# Reading a nanobody interface with the EXLDI protein

The starting design is a nanobody modelled against the EXLDI protein of Streptococcus, which it meets with all three CDR loops and part of its framework. Every structure and binding outcome here is a computed prediction, not an experimental measurement.

Target: MTYEEIKLRLLEDGIRSYKIFQGIKIYSHTVKTEDEQKQISKRVYLTKKQHYVYYERTDPNWYYWNKDRENANFDPSDINENTLFEVANDLESLTKYLGKDIIHRLAEKVKHGEVTEYLDI

Starting nanobody: QVQLVESGGGLVQAGGSLRLSCAASGSIFTIPYQGWYRQAPGKQRELVAAIMGGGGTNYADSVKGRFTISRDNAKNTVYLQMNSLKPGDTAVYYCNLWGQEGDDYDQYWGQGTQVTVSS

Predicted structure:
């Protein structure tokens, strides 16, 4: 994988902004809310300058809403899409978001070059 | 740089018809939702009609049977056919689209088109 331009939308108290950097996505996991109407996406990026970015957002679960359910009250324009965005110097600082087990596994992958591999072909 | 452009608004007598169009441009991979919203003076914006990526449609109770949303995927255009118009339908109508650019979905709005229904 090579570094690429990453553009992340932030929404904080109704204010939309974007963060742009050179990075590699090294972690991605999506969970559904209990009612399955929303999904929470959690991502970690390794930046070209060797920092880590944690990014979390909540979105409509479009699979749920696109299964031809009666949606008379569904209005996604009102969904609170507040985001979490944090730049960290090390993965251990992100333990508060992902827990020790995930952070340890991710740190081992980064240490062994498994997530920053370049293909020279 | 997704852009939405509404057209087709105007002045019409009660009982008449109008057809609104919303043309989308820009790089979009997946469109799970397109909707028409309206806002009358002094009121909150409300959902009028929506079409899901899978083709399912949704209408406000006040417009069921009178309005029809449809989509032309070849033109990236969504339409709102408005029949049997009433003075209470007077509002600025906005096109809304959720679209995927890369890993994420984003929400886009048009600038609005005025619909005025005279009695």
């Amino acid at each position: 994988m090579t570094y690429e331009e990453i553009k992340l939308r932030l929404l904080e108290d109704g204010i939309r902004s974007y963060k742009i950097f050179q990075g590699i996505k090294i972690y991605s996991h999506t969970v559904k809310t209990e009612d399955e109407q929303k999904q929470i996406s959690k991502r970690v990026y390794l930046t070209k300058k060797q920092h880590y970015v944690y990014y979390e957002r909540t979105d409509p679960n479009w699979y749920y809403w696109n299964k031809d359910r009666e949606n008379a009250n569904f209005d996604p324009s009102d969904i609170n899409e507040n985001t979490l965005f944090e730049v960290a110097n090390d993965l251990e600082s992100l333990t508060k978001y992902l827990g020790k087990d995930i952070i340890h596994r991710l740190a081992e992958k980064v240490k062994h070059g498994e997530v920053t591999e370049y293909l020279d072909i | 740089q997704v852009q939405l452009v509404e057209s087709g608004g105007g002045l019409v007598q009660a009982g008449g018809s109008l057809r609104l169009s919303c043309a989308a441009s820009g790089s979009i991979f997946t469109i799970p939702y397109q909707g028409w919203y309206r806002q009358a003076p002094g009121k909150q914006r409300e959902l009028v009609a929506a079409i899901m990526g899978g083709g399912g449609t949704n209408y406000a109770d006040s417009v069921k049977g009178r309005f029809t949303i449809s989509r032309d995927n070849a033109k990236n255009t969504v339409y709102l056919q408005m029949n049997s118009l009433k003075p209470g339908d007077t509002a600025v109508y906005y096109c809304n689209l959720w679209g995927q650019e890369g890993d994420d979905y984003d929400q886009y709005w048009g600038q609005g088109t005025q619909v005025t229904v005279s009695s």

Numbering runs sequentially along each chain, without an antibody scheme. CDR1 and CDR2 gather around target W62, W65, N66 and F74, while the framework rests against target D75 and S77. CDR3 lays W98 on target W62 and offers acidic side chains to target R9, R16, K25, R43 and R57. Each candidate is built on, and compared with, the best design so far, called the reference.

## Candidate 1

Assume Y33T/G54F/N58D/D106N is introduced. Is binding predicted to drop?

Result: Yes, sharply. In the reference, binder Y33 lies against target W62, F74 and P76, and binder D106 pairs with target R9 and R16. The candidate cannot be placed reliably, so its contacts offer no explanation.

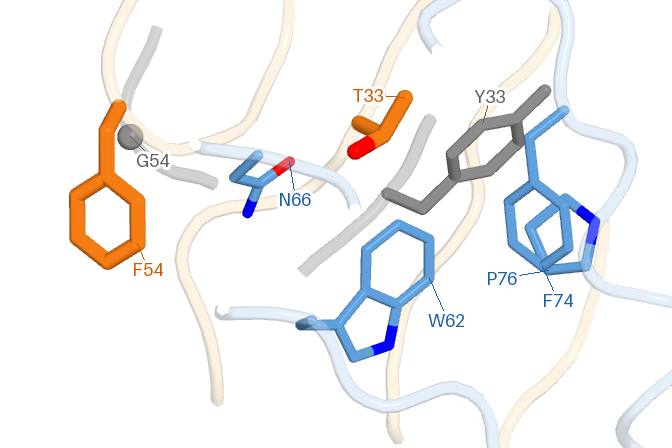
Y33T/G54F near target W62, N66, F74 and P76, with old side chains gray, new ones orange and target residues blue. In every panel, a dashed line is a polar contact in that particular model; the discussion ignores those that don't recur across predictions.

## Candidate 2

For predicted binding, is G54N an upgrade or a downgrade?

Result: An upgrade, and the new reference. Glycine in CDR2 offers only a backbone hydrogen bond to target N66. Asparagine keeps it, adds bonds to target R69 and the N66 backbone, and rests against both residues. Its amide plausibly suits this polar stretch.

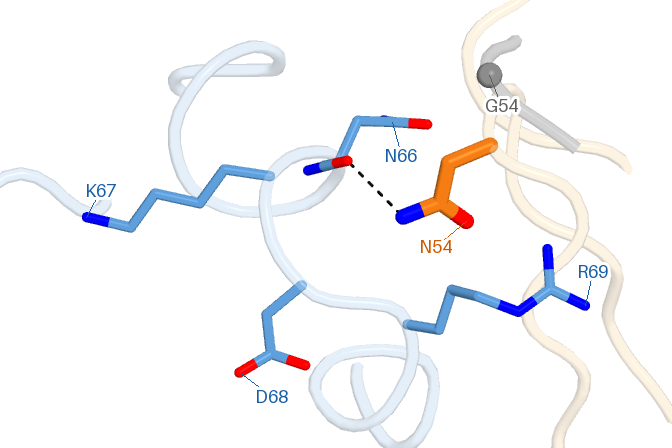
G54N beside target N66, K67, D68 and R69.

## Candidate 3

Is the predicted effect of P32Y on affinity enhancing, neutral or detrimental?

Result: Detrimental. Both CDR1 residues touch target W62 and bond through their backbone to target N66, so local contacts do not explain it. Elsewhere, binder D106 loses a salt bridge to target R57.

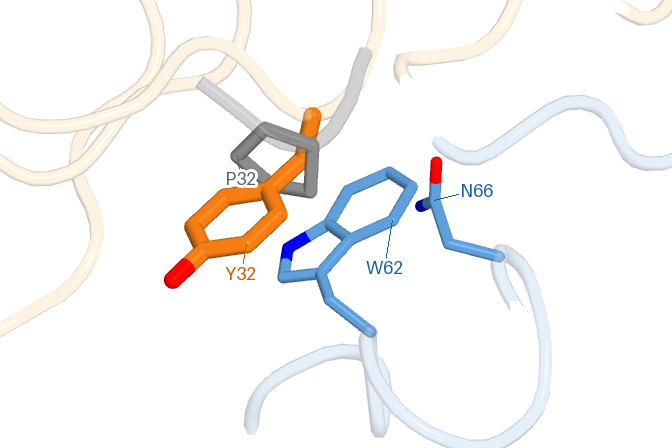
P32Y beside target W62 and N66.

## Candidate 4

Does W98I help or hurt predicted binding?

Result: It hurts. The broad CDR3 tryptophan spans target P60, W62 and P76, whereas isoleucine no longer reaches P60. The smaller side chain probably covers this nonpolar patch less well.

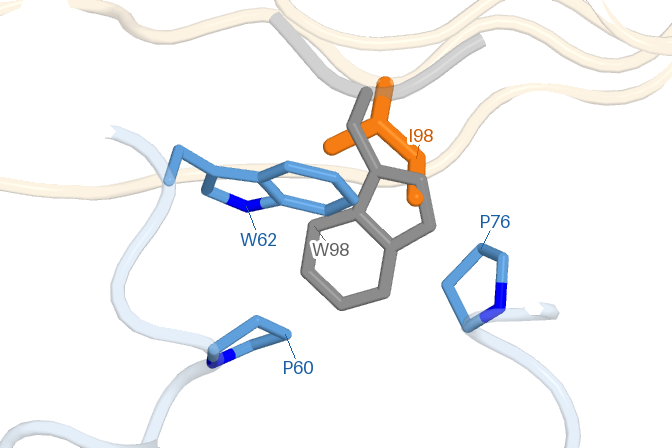
W98I against target P60, W62 and P76.

## Candidate 5

Relative to the reference, is P32I/Y33I/T57L/D106S expected to raise or lower binding?

Result: Lower it, most likely by a lot. The nanobody shifts, its I32 lacks the bond to target N66, and its I33 trades target P76 for F74. Binder S106 replaces salt bridges with a hydrogen bond to target R9, while binder L57 finds no lasting partner. The blame cannot be apportioned.

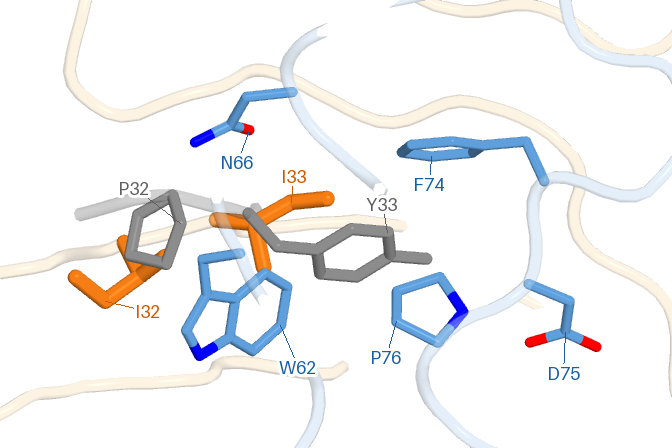
P32I/Y33I near target W62, N66, F74 and P76.

## Candidate 6

Does T30N/M52F/G56N/D103E strengthen predicted binding?

Result: Yes, and all four replacements enter the reference. In CDR2, methionine touches target W62, W65, N66 and A72; phenylalanine meets W65, N71 and F74. The longer E103 in CDR3 keeps the salt bridge to target K25 and also reaches R43. Binder N56 only grazes the target and N30 makes no steady contact, so aromatic packing and charge pairing are plausible contributors, though neither is isolated.

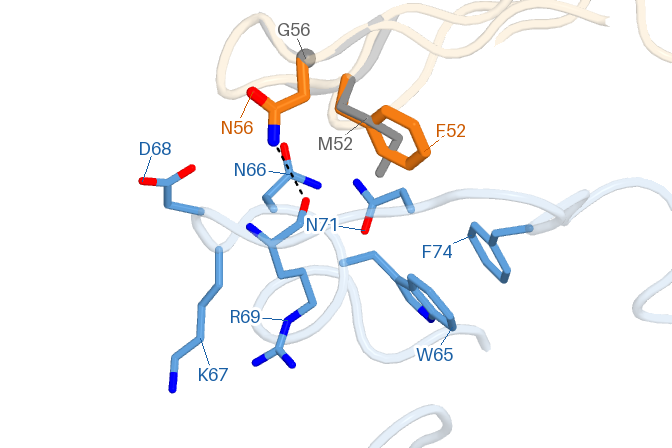
M52F/G56N near target W65, N66, R69, N71 and F74.

## Candidate 7

Suppose we introduce P32L/Y33E/F52I/N58H. Is binding predicted to drop?

Result: Yes, steeply. No dependable binding arrangement emerges, so the new contacts are unknown. Removing the binder rings that face target W62, W65 and F74, and putting a charge in place of one, may be costly.

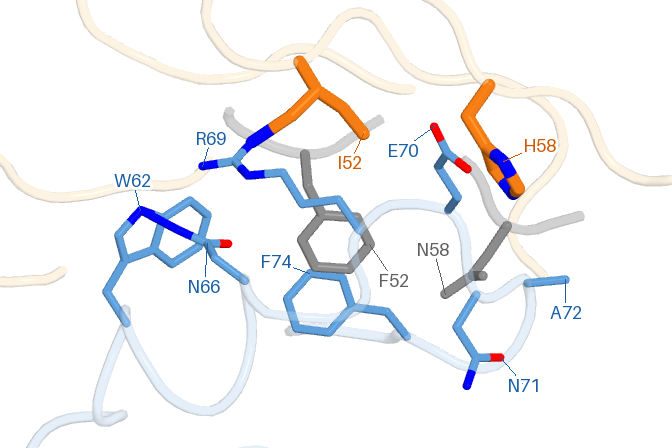
F52I/N58H near target W62, N66, N71 and F74.

## Candidate 8

Is Y33H/N56D/E103D/Y105W a predicted upgrade or downgrade?

Result: A large downgrade. Binder H33 and W105 retain their predecessors' contacts, and D56 gains a salt bridge to target R69. However, the shorter binder D103 loses target R43, and binder P32 and N54 lose their backbone bonds to target N66. These losses may outweigh the new pairing.

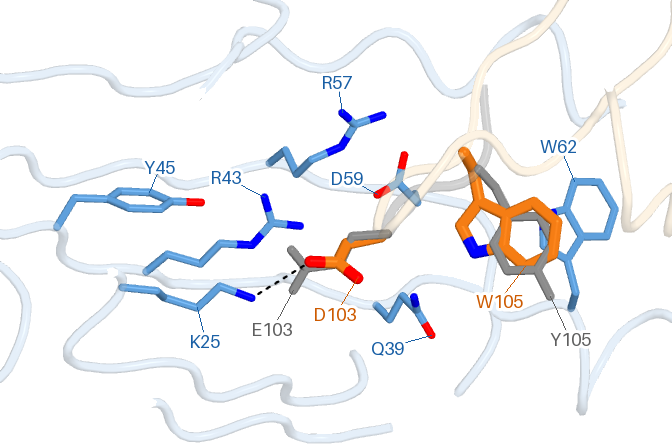
E103D/Y105W near target K25, R43, R57, D59 and W62.

## Candidate 9

How should we classify F52S/N54H/E103Y for modelled affinity: enhancing, neutral or detrimental?

Result: Detrimental. Serine gives up the packing against target W65 and F74, histidine touches target N66 without asparagine's hydrogen bonds, and tyrosine leans on target R43 but cannot form salt bridges. Any of these could contribute.

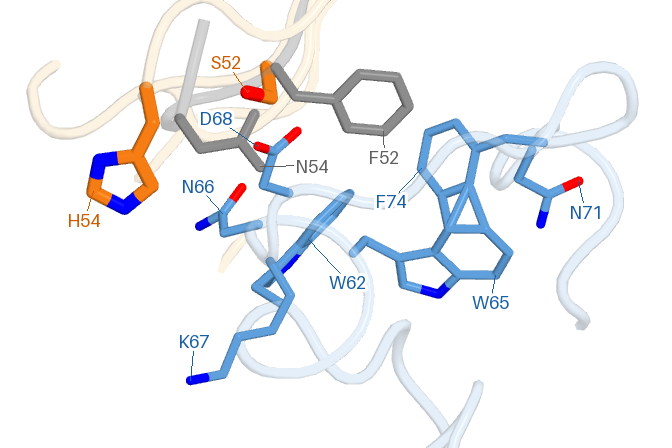
F52S/N54H near target W65, N66, K67 and F74.

## Candidate 10

Is Y33T/N58F/D104G expected to help or hurt binding?

Result: To hurt, badly. Binder T33 loses target P76, and binder F58 exchanges a bond to the target N71 backbone for contact with F74. Glycine removes the CDR3 carboxylate that pairs with target R43 and R57, probably a poor trade beside this basic patch.

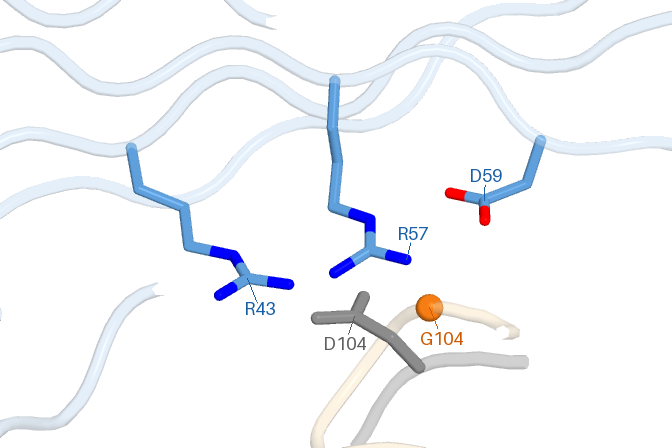
D104G near target R43, R57 and D59.

## Candidate 11

On the present reference, is P32Y expected to raise or lower binding?

Result: Lower it again, most likely. Tyrosine keeps proline's contacts with target W62 and N66, leaving the decline unexplained.

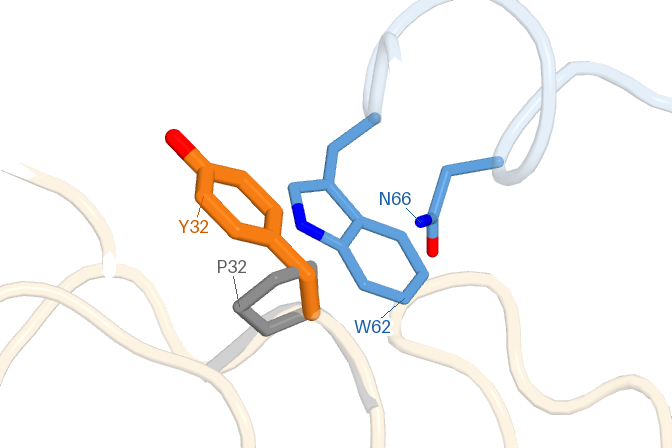
P32Y with target W62 and N66.

## Candidate 12

Does P32K/Y33R/Y105P/D106E strengthen modelled binding?

Result: No, predicted binding weakens. Binder R33 adds a salt bridge to target D75, and binder E106 preserves aspartate's pairings. But binder K32 loses the bond to target N66, binder P105 trades target W62 for D59, and binder F52 leaves target N71 and F74. The added charge pair apparently does not compensate.

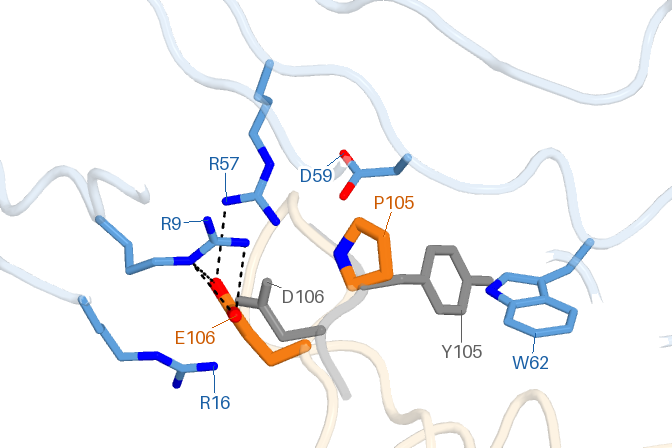
Y105P/D106E near target R9, R16, R57, D59 and W62.

## Candidate 13

Assume Y33L/E103Y/D104T is introduced. Is binding predicted to fall?

Result: Yes, a long way. Leucine still touches target W62 and P76, but the neutral CDR3 replacements surrender their salt bridges to target K25, R43 and R57. Lost charge pairing is a likely cause, although losing the Y33 ring from the binder may also matter.

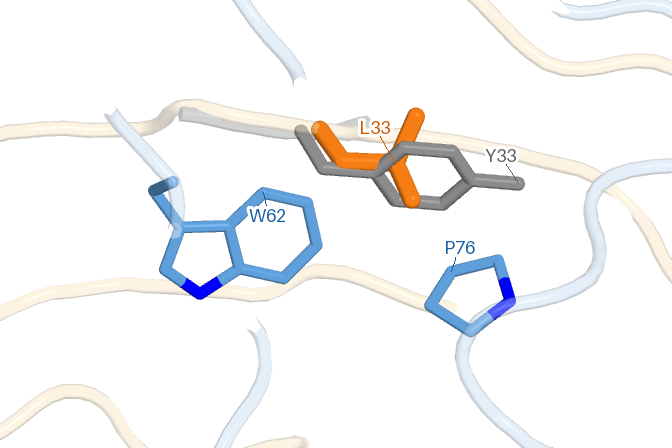
Y33L against target W62 and P76.

## Candidate 14

For computed binding, is P32S/G53I/N58Q/Y105N an upgrade or a downgrade?

Result: A downgrade. Binder I53 adds packing against target N66, and binder Q58 bonds to the target backbone at F74 instead of N71. Meanwhile, binder S32 and N54 lose backbone bonds to target N66, and binder N105 loses its own to target R57, which may cancel those gains.

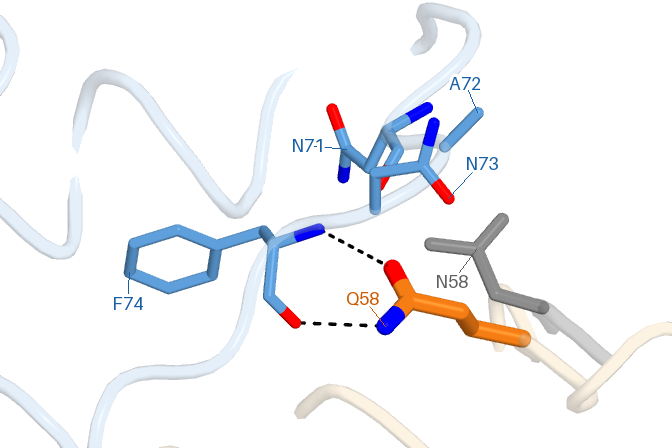
N58Q beside target N71, A72, N73 and F74.

## Candidate 15

Is P32Y/Y105P/Q107E enhancing, neutral or detrimental for predicted affinity?

Result: Enhancing, and it becomes the reference. Where binder Q107 only brushes the target, glutamate makes a salt bridge and a backbone hydrogen bond to target R16. Binder P105 keeps target R57 and W62 and adds D59, while binder Y32 preserves proline's contacts. Since P32Y alone loses on the same background, the CDR3 pair probably supplies or enables the gain, but their shares are unknown.

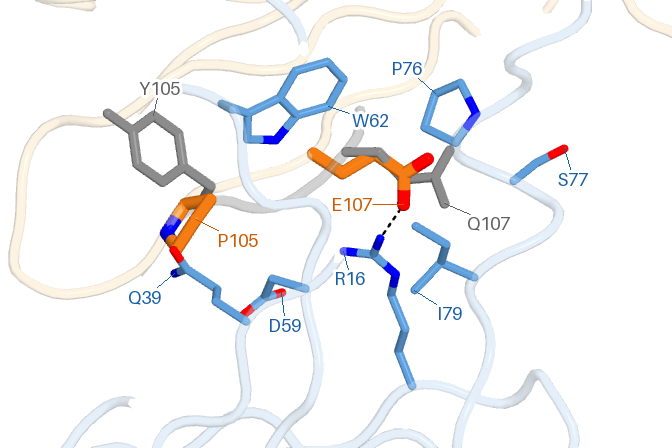
Y105P/Q107E near target R16, D59, W62, P76 and S77.

## Candidate 16

Does N54G help or hurt modelled binding?

Result: It hurts, so asparagine stays. Glycine retains its backbone bond to target N66 but loses the packing there and the side-chain bonds to the N66 and K67 backbone. This reversal supports a role for the amide.

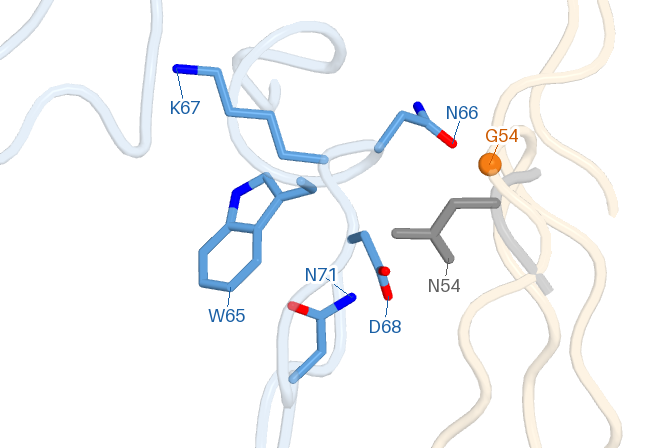
N54G beside target W65, N66, K67 and N71.

## What this target wants

The best design is candidate 15, which carries T30N/P32Y/M52F/G54N/G56N/D103E/Y105P/Q107E. It is predicted to bind far better than the start, with a confidently modelled interface.

Final nanobody: QVQLVESGGGLVQAGGSLRLSCAASGSIFNIYYQGWYRQAPGKQRELVAAIFGNGNTNYADSVKGRFTISRDNAKNTVYLQMNSLKPGDTAVYYCNLWGQEGEDPDEYWGQGTQVTVSS

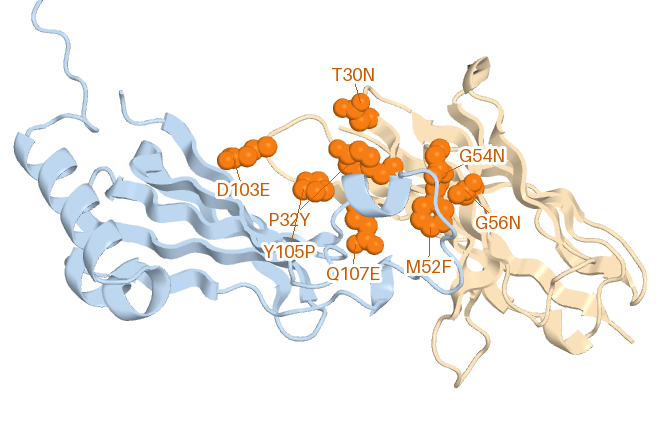
The final complex, with the target pale blue, the binder pale orange and side chains that differ from the start as orange spheres.

The predictions favor aromatic side chains at binder positions 33, 52 and 98, covering the target surface around W62, W65, F74 and P76. They favor asparagine at binder 54 and intact backbone bonds from binder 32, 53 and 54 to target N66. In CDR3, they favor acidic E103, D104 and E107 facing target K25, R43, R57 and R16, with binder P105 bonding through its backbone to target R57. Framework Y37 and L47 hold target D75 but are untested.

The predictions disfavor shrinking those rings, neutralizing those acids or introducing P32Y alone. Among the favored side chains, only binder N54 and W98 are supported by single replacements; the rest is inferred from combined changes.